The target is a DUF3168 domain-containing protein from Alphaproteobacteria, and the sequence used here may be a single domain of it. The binding site consists mostly of loops, with a lysine contributed by a strand.

Target sequence: MSATLTRDAIEASLKQNRLVQSALGNPIRLYDAPVKTALWPFAVWRRWETKPAGGDYDKAQEHIATLEIICKNTGIREARCAIETIQNWAISAKPSNNKVHVALLMTAYSDVFRAVDGRNFYGVVRLKIISEAI

Starting design, a 64-residue minibinder: MSEKKLEKHVKEFEKEYEEMVKLNKEDLKKMSKEEVIEEFADVVEQYIDDYEEALEVAKAIVNQ

A model of the two together, with the target as the first chain:
């Protein structure tokens, strides 16, 4: 349950960030699966893992969320730029809503890869998130 | 490609063009017709795996 609430808070925070908008469009091109008719670059939630954070706080959860950024073959700089805007957003953002508090948000991993077909690059950003139900 | 093949592809990809326009309405407003043609050619290329043919199809659809 809190994974959906946490994802909602994260997405709302991303949508408000002007540098993320400049990298991924306005409204932000962020989807659950690749969309063939989307303009590039766009981002996809590739994976969202949630588990208890442990300790004495039973309402806290840890999330590892993987965002994939799809970019054109000529767009390696665009991919790196999109990654950097997300990294910078993660450093300073304080996502929240009336149902969830995000106690930790950070970039755990990022890199850029060339797709096997050679037609595009994709960026990967892995976020570590600690959230608590309110 | 032949005119007959082109006409067939135009019919096949009109739906994808409508979807692209619907999905990307605000970003497309900022683009020239030539830029839109190039973006849609990239969409068509995902299906027919031939950029020159995809560009020809995209030109035909966008210029309608």
């Amino acid at each position: 349950m809190s994974a959906t609430l946490t994802r909602d808070a994260i997405e709302a925070s991303l949508k408000q960030n002007r540098l993320v908008q400049s990298a991924l469009g306005n409204p932000i091109r962020l989807y659950d699966a690749p969309v063939k008719t989307a303009l590039w670059p766009f981002a996809v939630w590739r994976r969202w893992e949630t588990k208890p954070a442990g300790g004495d706080y039973d309402k806290a959860q840890e999330h590892i969320a993987t965002l994939e950024i799809i970019c054109k073959n000529t767009g390696i700089r665009e991919a790196r730029c999109a990654i950097e805007t997300i990294q910078n957003w993660a450093i300073s953002a304080k996502p929240s809503n009336n149902k969830v508090h995000v106690a930790l948000l950070m970039t755990a991993y990022s890199d850029v890869f060339r797709a096997v077909d050679g037609r595009n690059f994709y960026g990967v950003v892995r976020l570590k998130i600690i959230s608590e139900a309110i | 490609m032949s005119e007959k093949k082109l006409e067939k592809h135009v019919k096949e990809f009109e739906k994808e063009y409508e979807e692209m326009v619907k999905l990307n309405k605000e970003d497309l407003k900022k683009m020239s017709k030539e830029e839109v043609i190039e973006e849609f050619a990239d969409v068509v290329e995902q299906y027919i795996d031939d950029y020159e043919e995809a560009l020809e199809v995209a030109k035909a659809i966008v210029n309608q």

All structures and binding outcomes described here are computed predictions rather than measurements.

In the starting model, the binder's first two helices meet the target loop around K36 to L39. On helix 1, E16, E19 and M20 rest against target T37, L23 against target Y31 and A38, E26 against target P27, and L28 against target L39. Binder N24 hydrogen-bonds to the backbone of target T37 and L39, and binder D27 forms a salt bridge with target R29. On helix 2, E39 and D42 pair with target K72, V43 touches target T37, and Q46 and Y47 lie against target K36. In the following loop, binder D49 pairs with target R119.

Each step mutates the running best, initially the starting design, and is compared with it.

## Step 1

With M20S, L23I and Q46L, the design strongly underperforms in silico and is dropped. It has no reliable bound model. The original residues cover target T37, Y31 and A38 and hydrogen-bond to the backbone of target K36. Serine offers less packing surface and a leucine side chain cannot make that bond, although the individual costs are unknown.

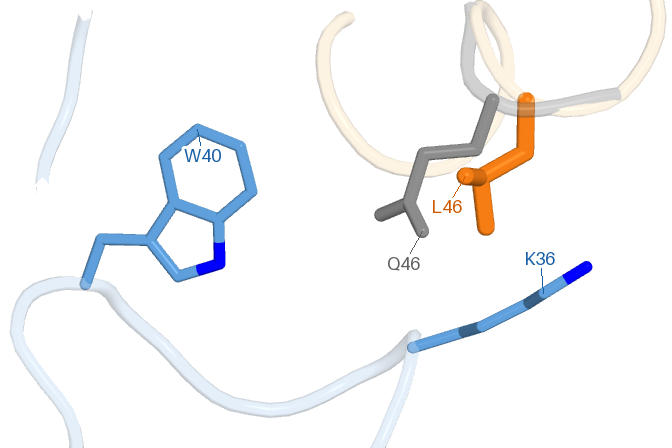
Q46L overlaid on the earlier pose near target K36 and W40, with the old side chain in gray, the new one in orange and target residues in blue. Only one of the repeated predictions is pictured each time, with dashes for its possible hydrogen bonds; the text follows the consensus of the predictions, so the two can differ.

## Step 2

L23I, D27R and V43I are predicted to be severely damaging and are not kept. The variant cannot be placed with confidence. Arginine puts a positive charge where aspartate pairs with target R29, so repulsion is plausible, while the isoleucines may fit poorly against target Y31, A38 and T37.

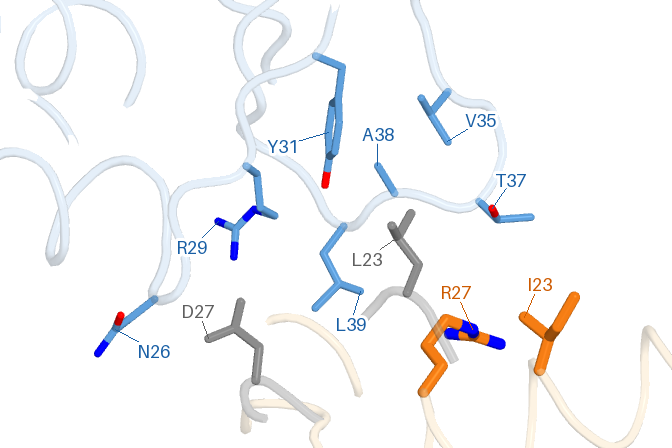
L23I and D27R overlaid on the earlier pose, near target R29, Y31 and A38.

## Step 3

After E39M, V43F and E45R, predicted binding is greatly reduced, and the starting design stays. No dependable pose emerges. Methionine cannot keep the salt bridge to target K72, phenylalanine may crowd target T37, and arginine may be repelled by target R119, which binder E45 only grazes.

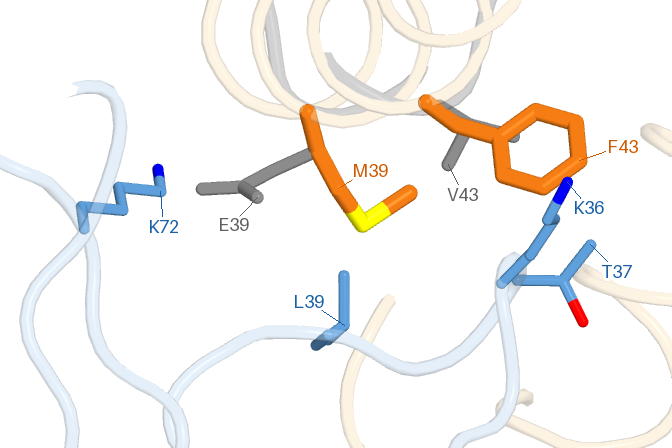
V43F and E39M overlaid on the earlier pose, near target T37, L39 and K72.

## Step 4

The L28V and E39L variant underperforms by a wide margin in silico and is discarded. Its placement is uncertain. Both original side chains touch target L39, and the glutamate also pairs with target K72, so shorter reach and lost charge are possible causes.

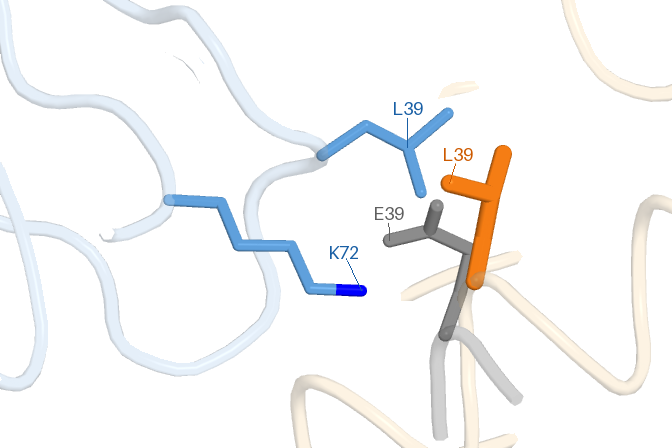
Binder mutation E39L with target L39 and K72.

## Step 5

With E16D and M20F, the modelled interface improves, and the variant becomes the running best. Binder position 16 trades its contact with target T37 for packing and a salt bridge at target K36. Binder F20 keeps methionine's contact with target T37 and also reaches target L39, which binder D27 and M31 now touch too. Binder Q46 loses its hold on target K36. Better burial of the target leucine may explain the gain, but neither mutation is tested alone.

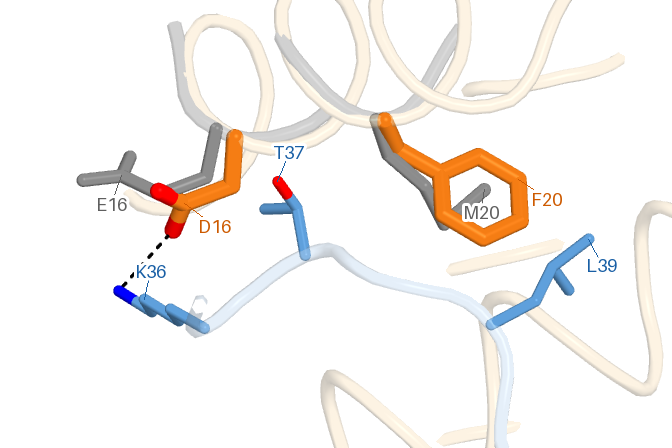
E16D and M20F with target K36, T37 and L39.

## Step 6

D16F, D27S and D49E sharply reduce predicted binding and are set aside. Salt bridges to target K36, R29 and R119 all give way to marginal contacts, the hydrogen bond to the target N26 backbone disappears, and binder M31 leaves target L39. D49E preserves charge yet loses its pairing, which suggests that side-chain length matters there.

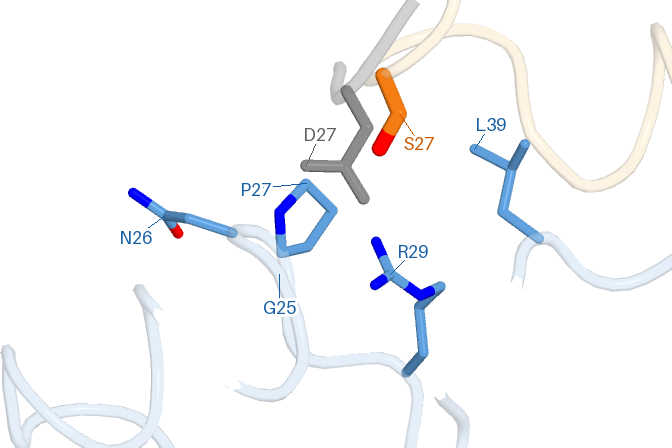
D27S with target N26, R29 and L39.

## Step 7

On introducing L23M and E39V, the modelled interface deteriorates markedly, so neither is retained. Methionine still touches target V35 and A38 but misses Y31, whose ring may suit a branched leucine better. Valine keeps contact with target L39 but cannot pair with K72. Binder D27 also loses its backbone bond to target N26.

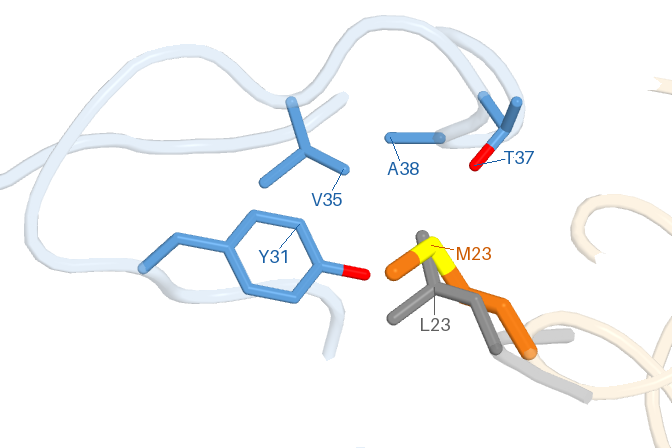
L23M with target Y31, V35 and A38.

## Step 8

The combination of D16T, M31Y and Q46V underperforms in silico and is not carried forward. Threonine gives up the salt bridge and packing at target K36, and valine lacks even glutamine's light touch on target W40. Tyrosine preserves the contact with target L39, and binder N24 gains one with target A38, apparently without offsetting the other changes.

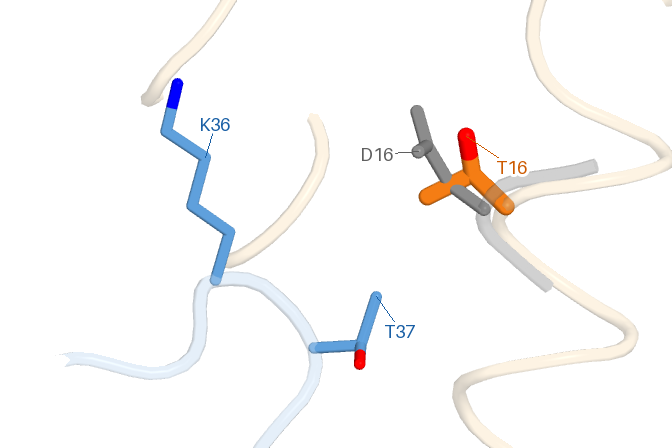
D16T with target K36 and T37.

## Step 9

F20M, E26W and E39A are predicted to be damaging, leaving the running best in place. Target L39 loses packing from binder positions 20, 27, 31 and 39, and alanine cannot pair with target K72. Despite its size, tryptophan only skims target N26 and P27. Binder D42 gains contact with target W40, but uncovering the leucine and losing the salt bridge probably count for more.

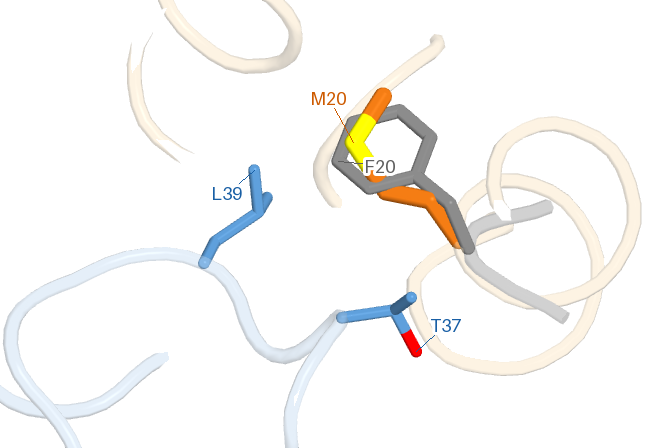
F20M with target T37 and L39.

## Step 10

With E19K, D27N and E39Q, predicted binding is reduced, and the variant is dropped. Lysine rests on target T37, asparagine hydrogen-bonds to the backbone of target N26 and P27, and glutamine to that of target W40. Binder K30 and D42 gain contacts too. However, neither amide keeps its predecessor's salt bridge, to target R29 or K72, suggesting that neutral hydrogen bonds do not make up for charge at this basic site.

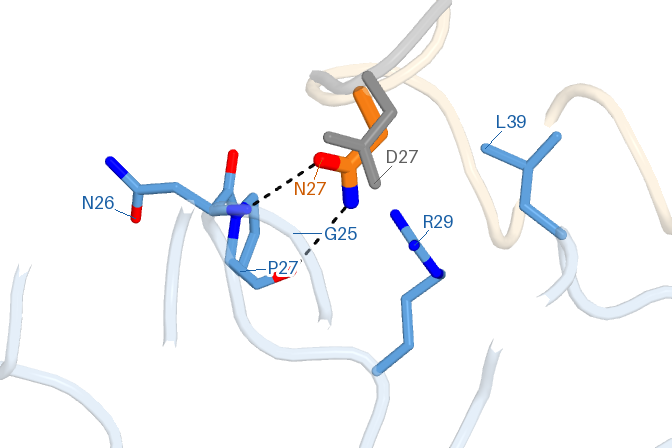
D27N with target N26, P27 and R29.

## Step 11

F20L paired with Q46I underperforms heavily in silico and is not adopted. Leucine, like methionine at this position, touches target T37 without reaching L39, and binder M31 also loses that target leucine. Isoleucine makes no lasting contact. The aromatic ring may span this surface better than an aliphatic chain, though Q46I could share the cost.

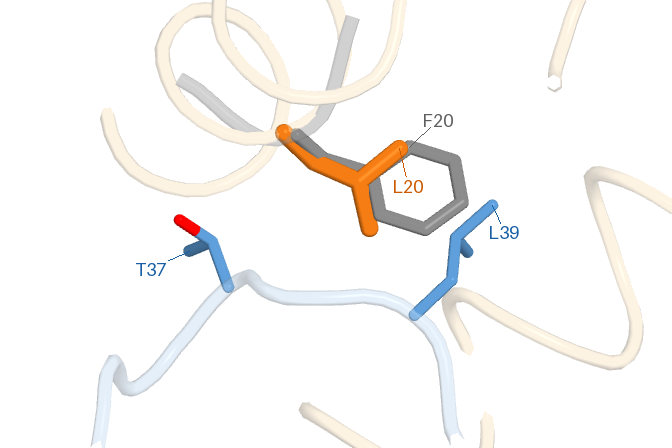
F20L with target T37 and L39.

## Step 12

The combination of H9K, D16V and Q46R outperforms the running best in silico and replaces it. Binder R46 hydrogen-bonds to the backbone of target K36 and A38 and lies against W40, which glutamine only brushes. Binder position 9 stays off the interface, V16 gives up the salt bridge to target K36, and binder D27 loses its bond to target N26. Arginine's reach and ability to donate hydrogen bonds to backbone carbonyls plausibly outweigh these losses, although its effect is not isolated.

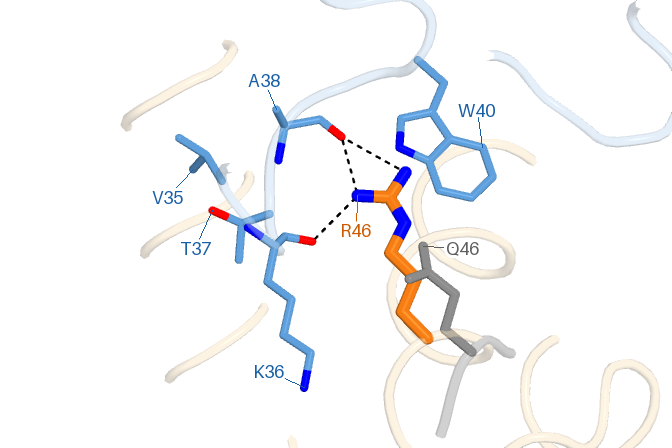
Q46R with target K36, A38 and W40.

## Step 13

D42E and R46I are predicted to be highly damaging and are discarded. No trustworthy bound arrangement is found. Isoleucine cannot supply arginine's hydrogen bonds to the target loop, and the longer glutamate may be poorly positioned for target K72.

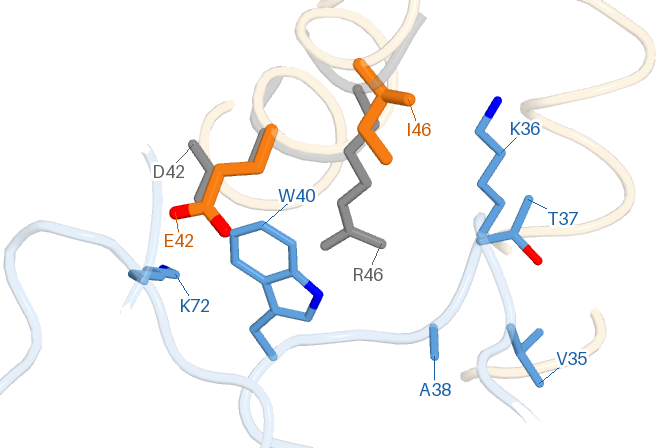
R46I and D42E overlaid on the earlier pose, near target K36, A38, W40 and K72.

## Step 14

With M31I, D42H and D49P, the modelled interface deteriorates, and the running best stands. Histidine and proline still touch target K72 and R119, respectively, but the salt bridges are gone. Isoleucine loses target L39, although binder L28 picks up that contact. Packing alone seems a poor substitute for pairing with these positive side chains.

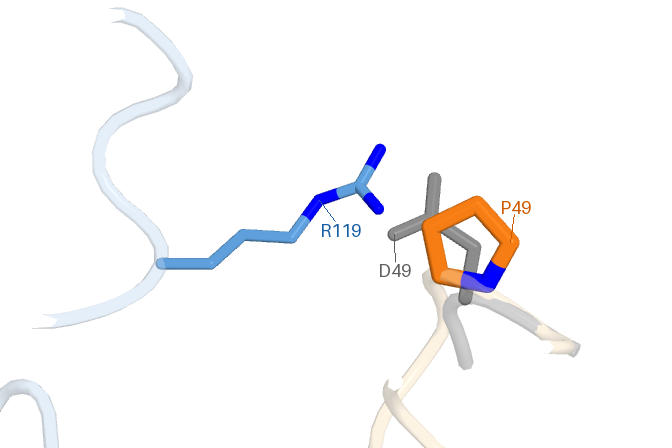
D49P with target R119.

## Step 15

E19G and N24Y greatly reduce predicted binding and are not kept. The binder's position cannot be modelled reliably. The small amide of binder N24 bonds to the backbone of target T37 and L39, an arrangement that bulky tyrosine is unlikely to reproduce. Binder E19 makes little contact, but glycine there could destabilize the helix.

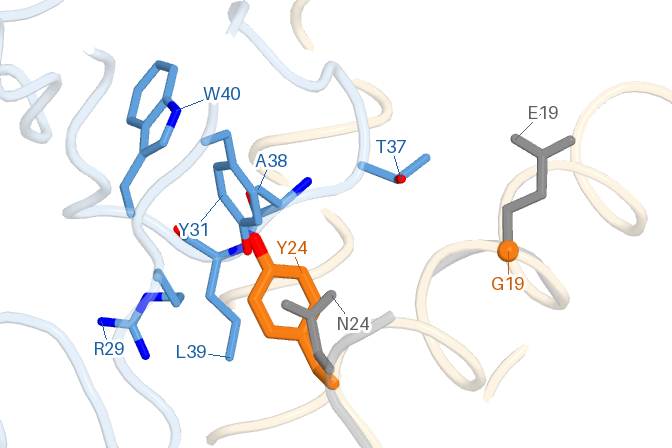
N24Y and E19G overlaid on the earlier pose, near target T37, A38 and L39.

## Step 16

After K30L and D42P, the modelled interface deteriorates severely, and both are dropped. Leucine loses a faint contact with target N26, while proline touches target W40 instead of pairing with K72. Besides removing a charge, proline may distort binder helix 2, since it lacks a backbone amide hydrogen.

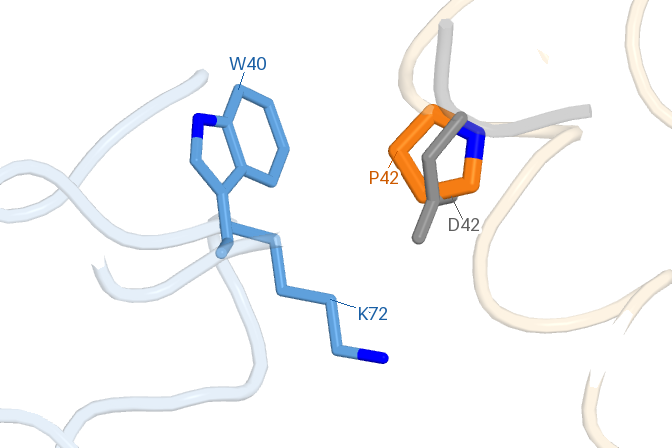
D42P with target W40 and K72.

## Step 17

The F13N, R46Q and L55Y variant underperforms in silico and is set aside. Glutamine bonds to the backbone of target K36 but lacks arginine's contacts with target A38 and W40. Binder M31 leaves target L39, while binder N24 gains target A38. Binder positions 13 and 55 make no stable target contact before or after, so contacts cannot explain any effect they have.

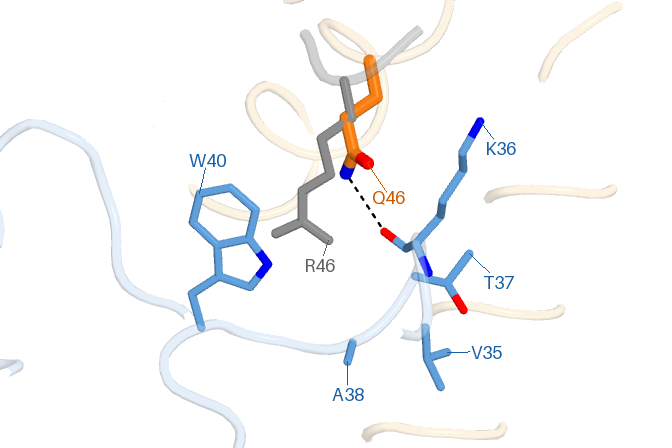
R46Q with target K36, A38 and W40.

## Step 18

L23G and Y47I are predicted to be damaging and are not retained. Glycine leaves no side chain to meet target Y31, V35 and A38, and isoleucine loses tyrosine's contact with target K36. Reduced nonpolar packing is the likely cause, perhaps along with a more flexible helix 1.

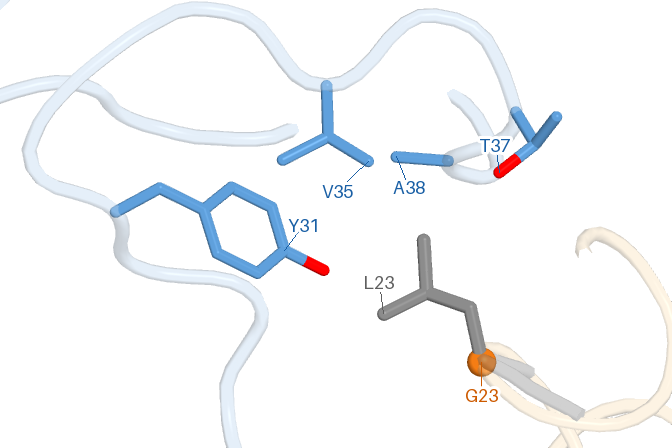
L23G with target Y31, V35 and A38.

## Step 19

With K9Y, R46Q and D49G, predicted binding is reduced, so the running best is kept. Glutamine again holds target K36 without A38 or W40, glycine loses the salt bridge to target R119, and tyrosine stays off the interface. Binder E19 and N24 gain packing, while binder L23 loses target V35. The result fits a preference for arginine at position 46, though the lost acid may also contribute.

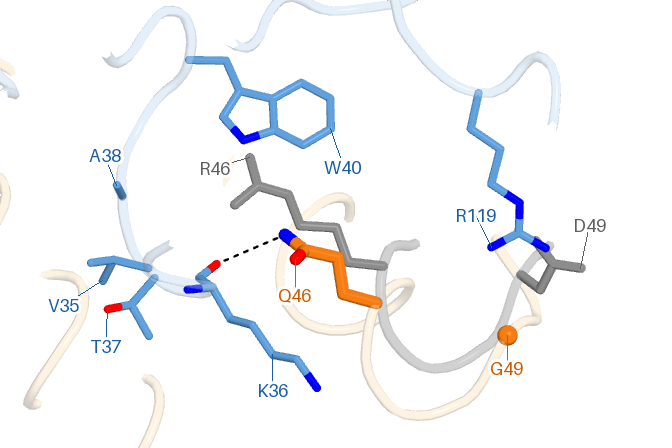
R46Q and D49G with target K36, A38, W40 and R119.

## The resulting design

The overall best is the design from step 12: MSEKKLEKKVKEFEKVYEEFVKLNKEDLKKMSKEEVIEEFADVVERYIDDYEEALEVAKAIVNQ

It differs from the start by H9K, E16V, M20F and Q46R, outperforms it by a large margin in silico, and has a confidently predicted interface.

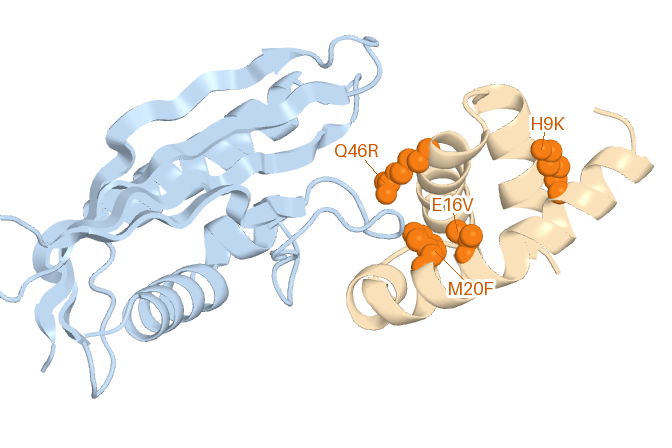
The final complex, with the target in pale blue, the binder in pale orange and side chains that differ from the start as orange spheres.

## What the predictions favor

Because the mutations come in groups, preferences at single positions are inferences. At the centre of the site, the predictions favor nonpolar cover: an aromatic F20 across target T37 and L39, L23 against target Y31, V35 and A38, and support from binder M31, V43 and Y47. They also favor side chains that hydrogen-bond to the target loop's backbone, namely a compact N24 and a long R46, which additionally rests on target W40.

Around this centre, acids are preferred opposite the target's basic residues: binder D27 for R29, binder E39 and D42 for K72, and binder D49, joined by E45 in the final model, for R119. The salt bridge from binder position 16 appears dispensable, at least alongside R46.

The predictions argue against neutralizing or reversing the acids at binder positions 27, 39, 42 and 49, and against lengthening the last two. Other changes to avoid are smaller side chains at 20 or 23, a bulky ring at 24, aliphatic residues at 46, and glycine or proline within the contacting helices.